The target is the delta subunit of the mitochondrial ATP synthase F(1) complex from Acanthomorphata.

Target sequence: MMAARFLRRSAPMLRQARSYAEAVSGGPQMSFTFASPTQVFFQGASVKQVDVPTLTGAFGILPAHVPTLQVLRPGVVTVYSDEGVGAKYFVSSGSVTVNADSSVQLLAEEAVPLDQLDISVAKANLEKAQSEMAAAVDEMAKAAVQISIDANEAIVKALE

Starting binder sequence: SKLSPFEVHKRLVDLVTELVESKKYKPLSKEEIEAAMDFIEDNYEILKEQYGEKFLERFYNLFKELQ

Predicted structure:
Amino acid sequence: MMAARFLRRSAPMLRQARSYAEAVSGGPQMSFTFASPTQVFFQGASVKQVDVPTLTGAFGILPAHVPTLQVLRPGVVTVYSDEGVGAKYFVSSGSVTVNADSSVQLLAEEAVPLDQLDISVAKANLEKAQSEMAAAVDEMAKAAVQISIDANEAIVKALE
Amino acid sequence: SKLSPFEVHKRLVDLVTELVESKKYKPLSKEEIEAAMDFIEDNYEILKEQYGEKFLERFYNLFKELQ
């Protein structure tokens, strides 16, 4: 009771008037889990929006999004917290599941915070992979090298 | 006893997050490891369609190596 009385009278008074309108219009959040086999980046975190890389480009997930199950392509996942700061991660491949209850799960084969990547290294890896494609002789080797090409191209594009 | 594709994928993510966290906090029990491997085996066709064989085998081997 005392805490509720203090909250009503504290710094949020002007924000309360604006916050009431904003809470009505933008109140719902998503429960977001994002992991790879080596680390968990988010586990049931309350987030406003997640952008994921799909075959048709960036796909934005908002609260109350229709249920969907999507395969990711190499690219950038962007996570928008309540503070409006977008955290960026490169993913090589993976899947995202959007559930009717506004929970979202993203499992990536490889994922790394984007700010830990170096564009010069990505360009070198791309050149190496392109050279390996020229030397590849069977379809399985070509497919593996193409995955590397796609990943490093996506990193270079994301860091440019 | 059949889970929807959504539930299967959600459970896989939960298993992977438990595996990652177990490396730092509390080891998975034998029962948990066996249940994870059984889950992947029982739902192999659904999981393979979304992740592919190579990625799915990697997940399976993560649990198998803990035995």

All structures and binding outcomes described here are computed predictions, not experimental measurements.

Trial 1 puts asparagine in place of the binder's Val13, and the variant scores far below the starting design, which serves as the initial reference. Val13, in the first helix, rests against the target's Gln105 and Leu107. With asparagine, the binder cannot be placed reliably, perhaps because a polar amide is costly to bury beside a leucine.

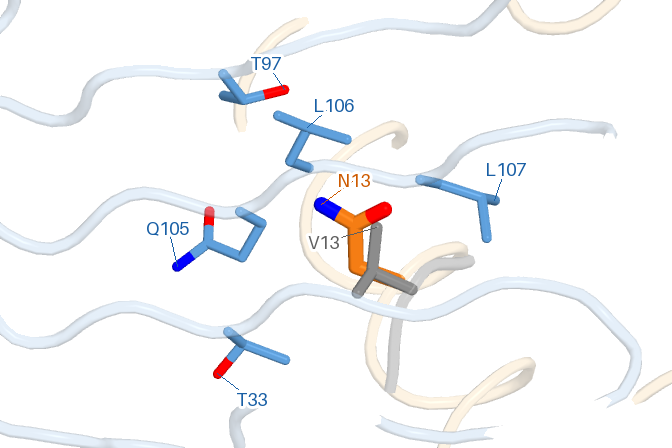
Asparagine (orange) in place of Val13 (gray), overlaid on the reference pose, with target residues including Gln105 and Leu107 in blue. Throughout, dashed lines are the polar contacts of just the one model drawn; a bond that most other predictions lack is treated as absent in the text.

In trial 2, tyrosine in place of Val13 and histidine in place of Lys23 are expected to reduce affinity greatly. Lys23 only grazes the target's Pro37, so suspicion falls on the large ring introduced at position 13. No dependable complex is predicted, however, and the two effects cannot be separated.

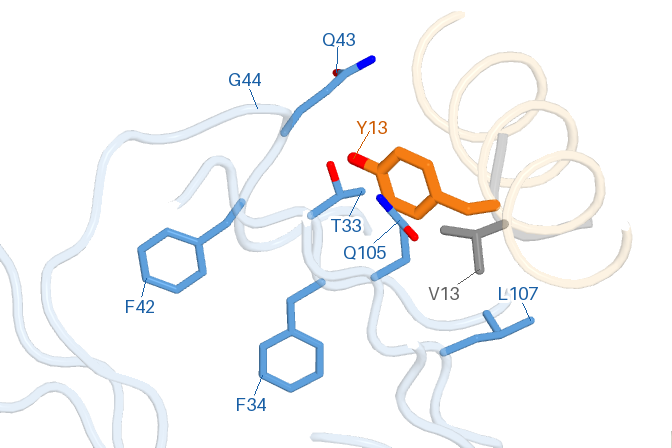
Tyrosine in place of Val13, overlaid on the reference pose near target Thr33, Phe42, Gln105 and Leu107.

Trial 3 combines leucine in place of Val13 with isoleucine in place of Phe55 and is far inferior by the score. Phe55, in the third helix, lies against the target's Ala108 and Glu109. Both substitutions are hydrophobic, yet the binding mode becomes uncertain, suggesting that shape matters at one or both sites.

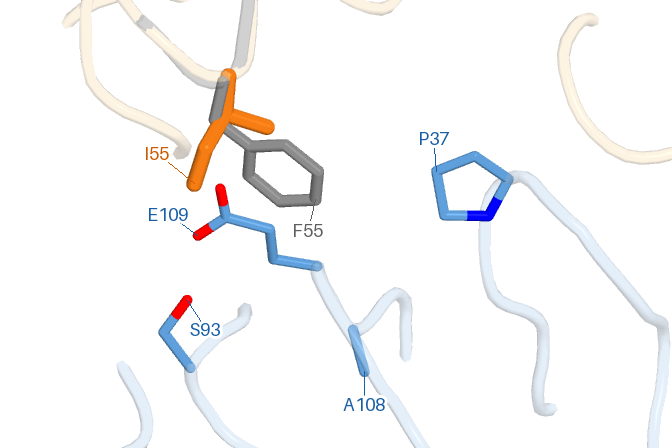
Isoleucine in place of Phe55, overlaid on the reference pose near target Pro37, Ala108 and Glu109.

Leucine in place of Phe6 with tyrosine in place of Phe59, trial 4, is computed to be strongly unfavorable. In the reference, Phe6 of the first helix covers the target's Pro67, Thr68, Leu69 and Thr97, while Phe59 of the third meets its Pro37 and Leu107. The variant has no convincing placement, which could reflect the lost ring, the hydroxyl added at a nonpolar contact, or both.

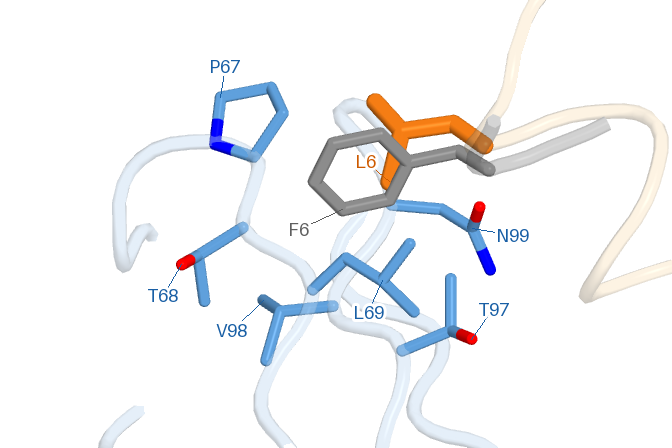
Leucine in place of Phe6, with target Pro67, Thr68, Leu69 and Thr97.

Trial 5 pairs tryptophan in place of Pro5 with asparagine in place of Val13 and scores far below the reference. Pro5 only brushes the target's Leu69. The complex is as uncertain as with asparagine alone, so the tryptophan offers no evident rescue.

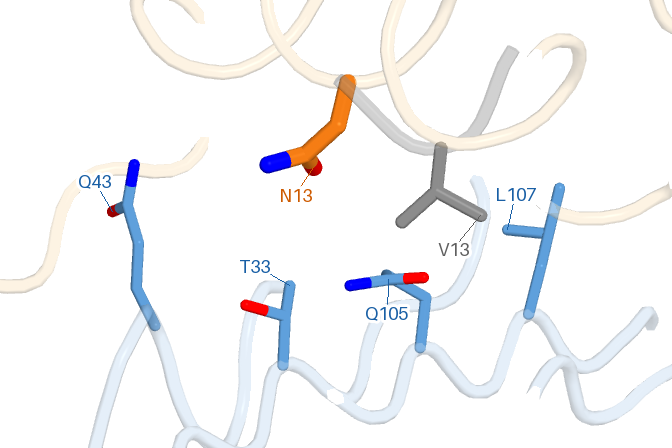
Asparagine in place of Val13, overlaid on the reference pose near target Thr33, Gln43, Gln105 and Leu107.

For trial 6, asparagine in place of Phe6 and methionine in place of Val20 are expected to reduce affinity sharply. Val20, further along the first helix, sits on the target's stretch from Pro37 to Val40. Disturbing nonpolar contacts at both ends of this helix may explain why no reliable complex emerges.

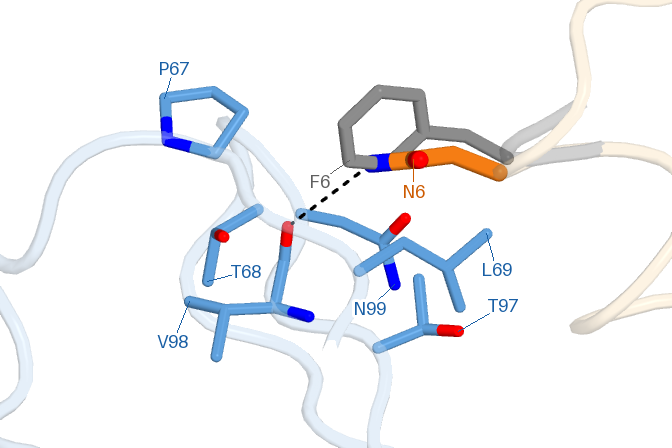
Asparagine in place of Phe6, beside target Pro67, Leu69, Thr97 and Asn99.

Trial 7, with phenylalanine in place of Val13 and isoleucine in place of Gln50, is markedly inferior by the score. Gln50, in the second helix, touches the target's Leu69 and Val71 and hydrogen bonds to its Ser95 and Gln70 backbone. An isoleucine side chain cannot make such bonds, and phenylalanine may crowd position 13, but the modelled complex is too uncertain to assign blame.

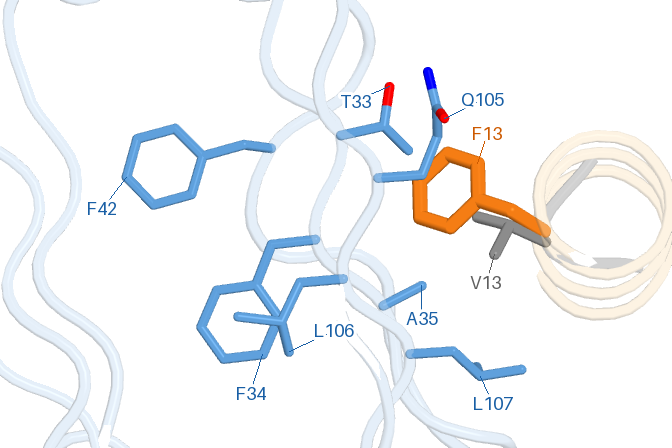
Phenylalanine in place of Val13, overlaid on the reference pose near target Thr33, Ala35, Gln105 and Leu107.

Tyrosine in place of Val20, alone in trial 8, is computed to be highly unfavorable. The binder loses its well-defined placement, probably because the surface around the target's Pro37 and Val40 accommodates a compact valine better than a bulky ring.

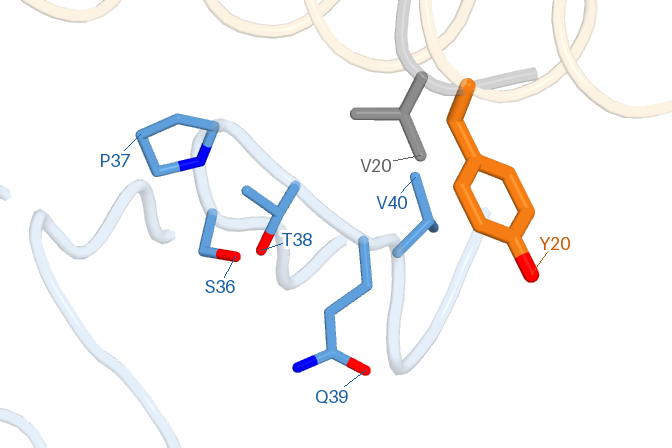
Tyrosine in place of Val20, with target Ser36 through Val40.

Trial 9 introduces glutamate in place of Phe6 and lysine in place of His9, and scores far below the reference. Both original rings contact the target's Leu69. Charged groups are plausibly poor partners for that leucine, although there is no trustworthy bound structure to inspect.

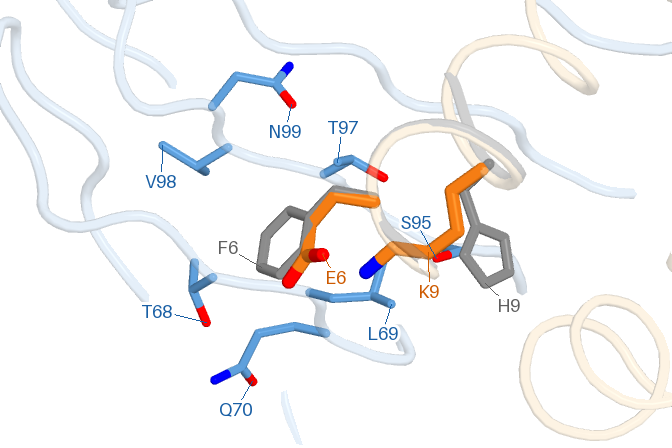
Glutamate in place of Phe6 and lysine in place of His9, overlaid on the reference pose near target Leu69, Ser95 and Thr97.

In trial 10, leucine in place of Gln50 and leucine in place of Tyr51 are expected to enhance affinity, and the variant becomes the reference. Leu50 keeps the contact with the target's Leu69 but gives up glutamine's hydrogen bonds. In the adjoining loop, Leu51 scarcely reaches the target's Ser95 and Leu107, against which tyrosine rested. The binder's His9 meanwhile shifts from target Leu69 to Gln105. These changes are mostly losses and do not readily explain the gain.

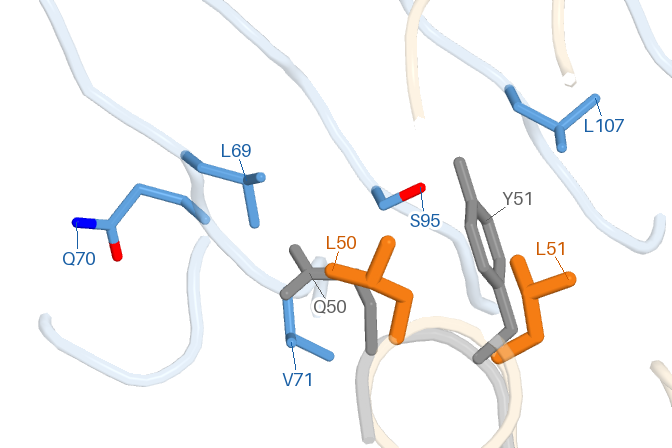
Leucines in place of Gln50 and Tyr51, with target Leu69, Val71, Ser95 and Leu107.

Trial 11 places isoleucine in place of Phe6 and phenylalanine in place of His9, a pair far inferior by the score. In the new reference, His9 hydrogen bonds to the target's Ser95 and Thr97. Phenylalanine occupies much the same site without those bonds, while Ile6 no longer reaches target Leu69. Either loss could be responsible.

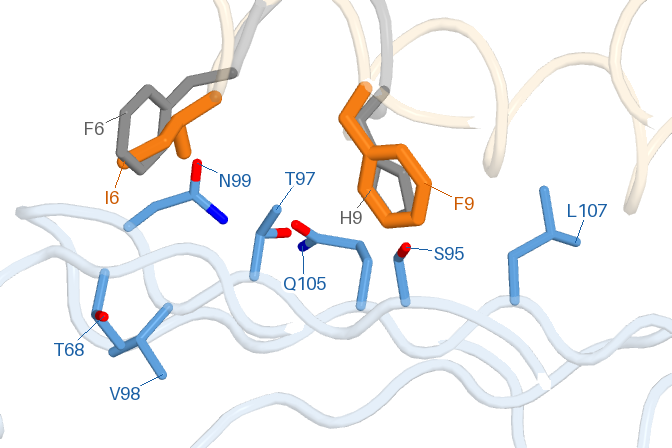
Isoleucine in place of Phe6 and phenylalanine in place of His9, with target Thr68, Ser95, Thr97 and Gln105.

Arginine in place of Leu50, trial 12, is computed to be unfavorable. Arginine still touches the target's Leu69 and adds hydrogen bonds to its Ser95 and the backbones of Gln70 and Val96. These may fail to repay the cost of stripping water from a charged group: more hydrogen bonds need not mean a better design.

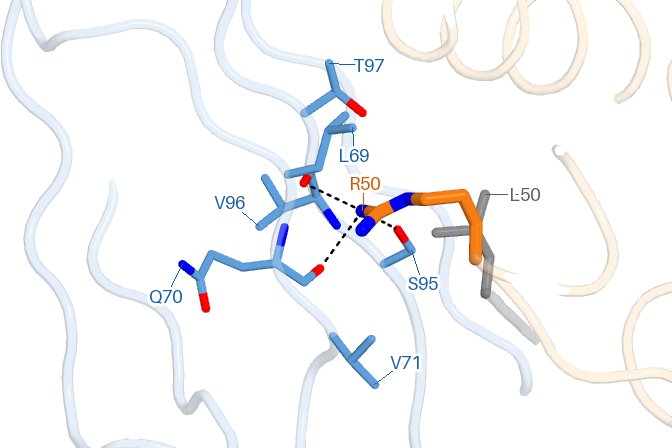
Arginine in place of Leu50, with target Leu69, Gln70, Ser95 and Val96.

Trial 13, serine in place of Gly52, scores far above the reference and is carried forward. The loop glycine has no persistent contact with the target, whereas serine hydrogen bonds to target Glu109 through both backbone and side chain. The binder's neighboring Leu51 also settles against target Gly94 and Leu107. Serine probably anchors the loop and limits its flexibility, outweighing a lost salt bridge between binder Arg58 and the same glutamate.

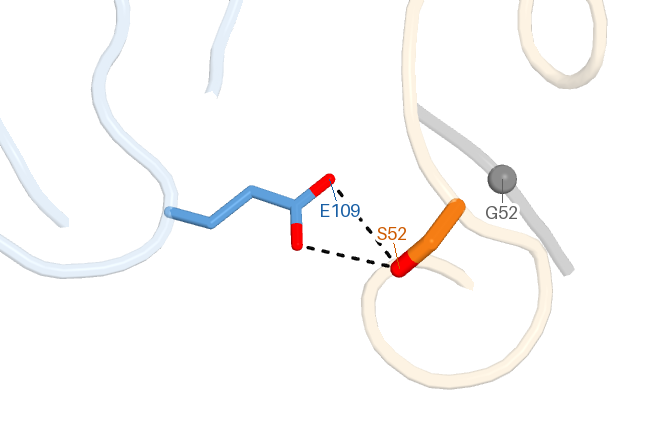
Serine in place of Gly52, with target Glu109.

In trial 14, tyrosine in place of Leu51 and isoleucine in place of Phe59 are superior by the score, and both enter the reference. The restored tyrosine keeps leucine's contacts and adds hydrogen bonds to the target backbone at Ser95 and Leu107. Ile59 rests on target Pro37, which Phe59 only skims in the preceding design. Both may contribute, as neither is tested alone.

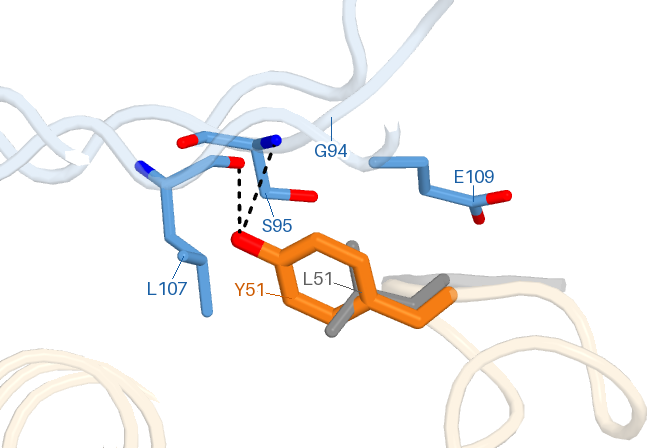
Tyrosine in place of Leu51, with target Gly94, Ser95, Leu107 and Glu109.

Trial 15 brings arginine in place of Thr17 and phenylalanine in place of Glu21, and is expected to reduce affinity. On the first helix, Arg17 retains threonine's contact with the target's Val40 and extends to its Thr33 and Gln43. Phe21 leans on that valine, which glutamate hardly reaches. The added contacts leave the decline unexplained.

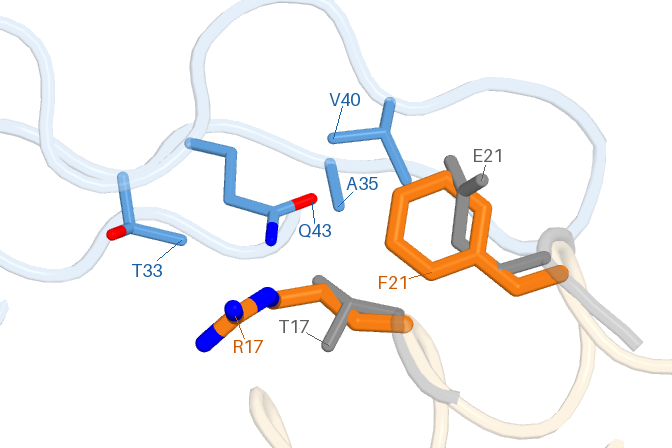
Arginine in place of Thr17 and phenylalanine in place of Glu21, with target Thr33, Val40 and Gln43.

Arginine in place of Leu50 with tyrosine in place of Phe55, trial 16, is computed to be strongly unfavorable. Phe55 now lies against the target's Pro37, Leu107 and Glu109, and the variant cannot be positioned with confidence. Arginine alone is less damaging in trial 12, hinting that the added hydroxyl is poorly tolerated, though the reference has since changed.

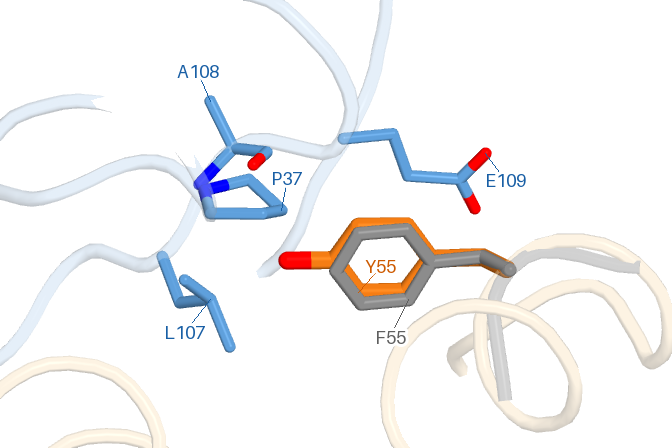
Tyrosine in place of Phe55, overlaid on the reference pose near target Pro37, Leu107 and Glu109.

Trial 17 tests leucine in place of Phe6, which scores about level with the reference and is not retained. Leucine keeps contact with the target's Pro67 and Thr97 but not its Thr68 and Leu69. The ring thus seems dispensable in this background, which points tentatively to Tyr59 in trial 4 and Phe9 in trial 11 as the costlier substitutions.

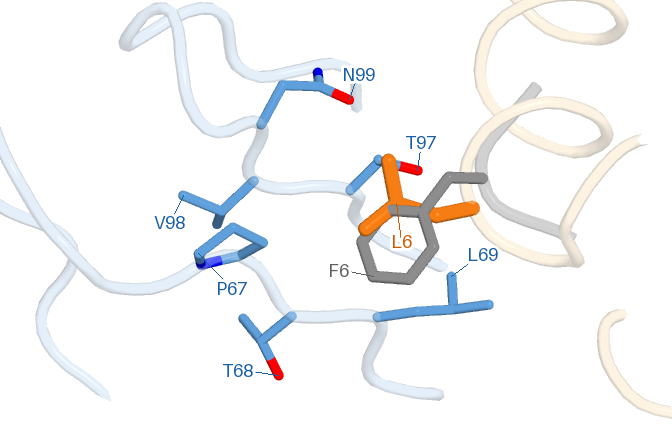
Leucine in place of Phe6, beside target Pro67, Thr68, Leu69 and Thr97.

The best design is that of trial 14, which scores far above the start. It carries leucine in place of Gln50, serine in place of Gly52 and isoleucine in place of Phe59.

Final binder sequence: SKLSPFEVHKRLVDLVTELVESKKYKPLSKEEIEAAMDFIEDNYEILKELYSEKFLERIYNLFKELQ

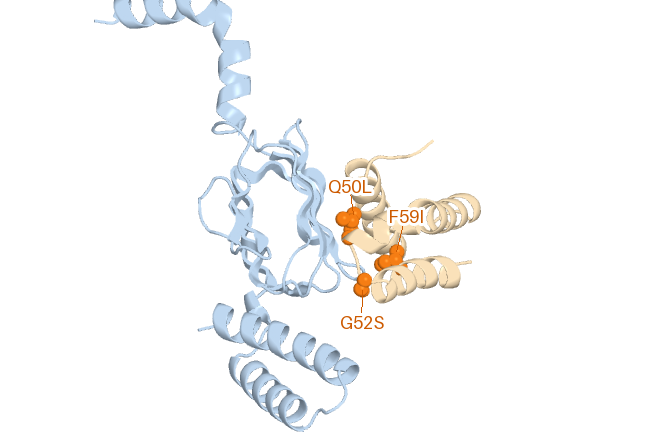
The final complex, with the target pale blue, the binder pale orange and the side chains that differ from the start as orange spheres.

The predictions favor a binder whose first helix presents compact valines at positions 13 and 20, facing the target's Gln105 and its Pro37 to Val40 stretch. Position 6 suits phenylalanine or, in the final background, leucine against target Pro67 and Thr97. Position 9 appears to suit histidine, which can both pack and hydrogen bond at target Ser95 and Thr97.

The clearest predicted gain comes from serine at binder position 52, bonding to target Glu109. Around it, the favored design sets Leu50 against target Leu69, bonds Tyr51 to the target backbone at Ser95 and Leu107, and covers target Pro37 with nonpolar Phe55 and Ile59.

The predictions disfavor asparagine at binder position 13, tyrosine at 20 and arginine at 50. On the weaker evidence of paired substitutions, they also argue against larger residues at 13, polar or charged ones at 6, replacement of His9, and added hydroxyls at 55 and 59.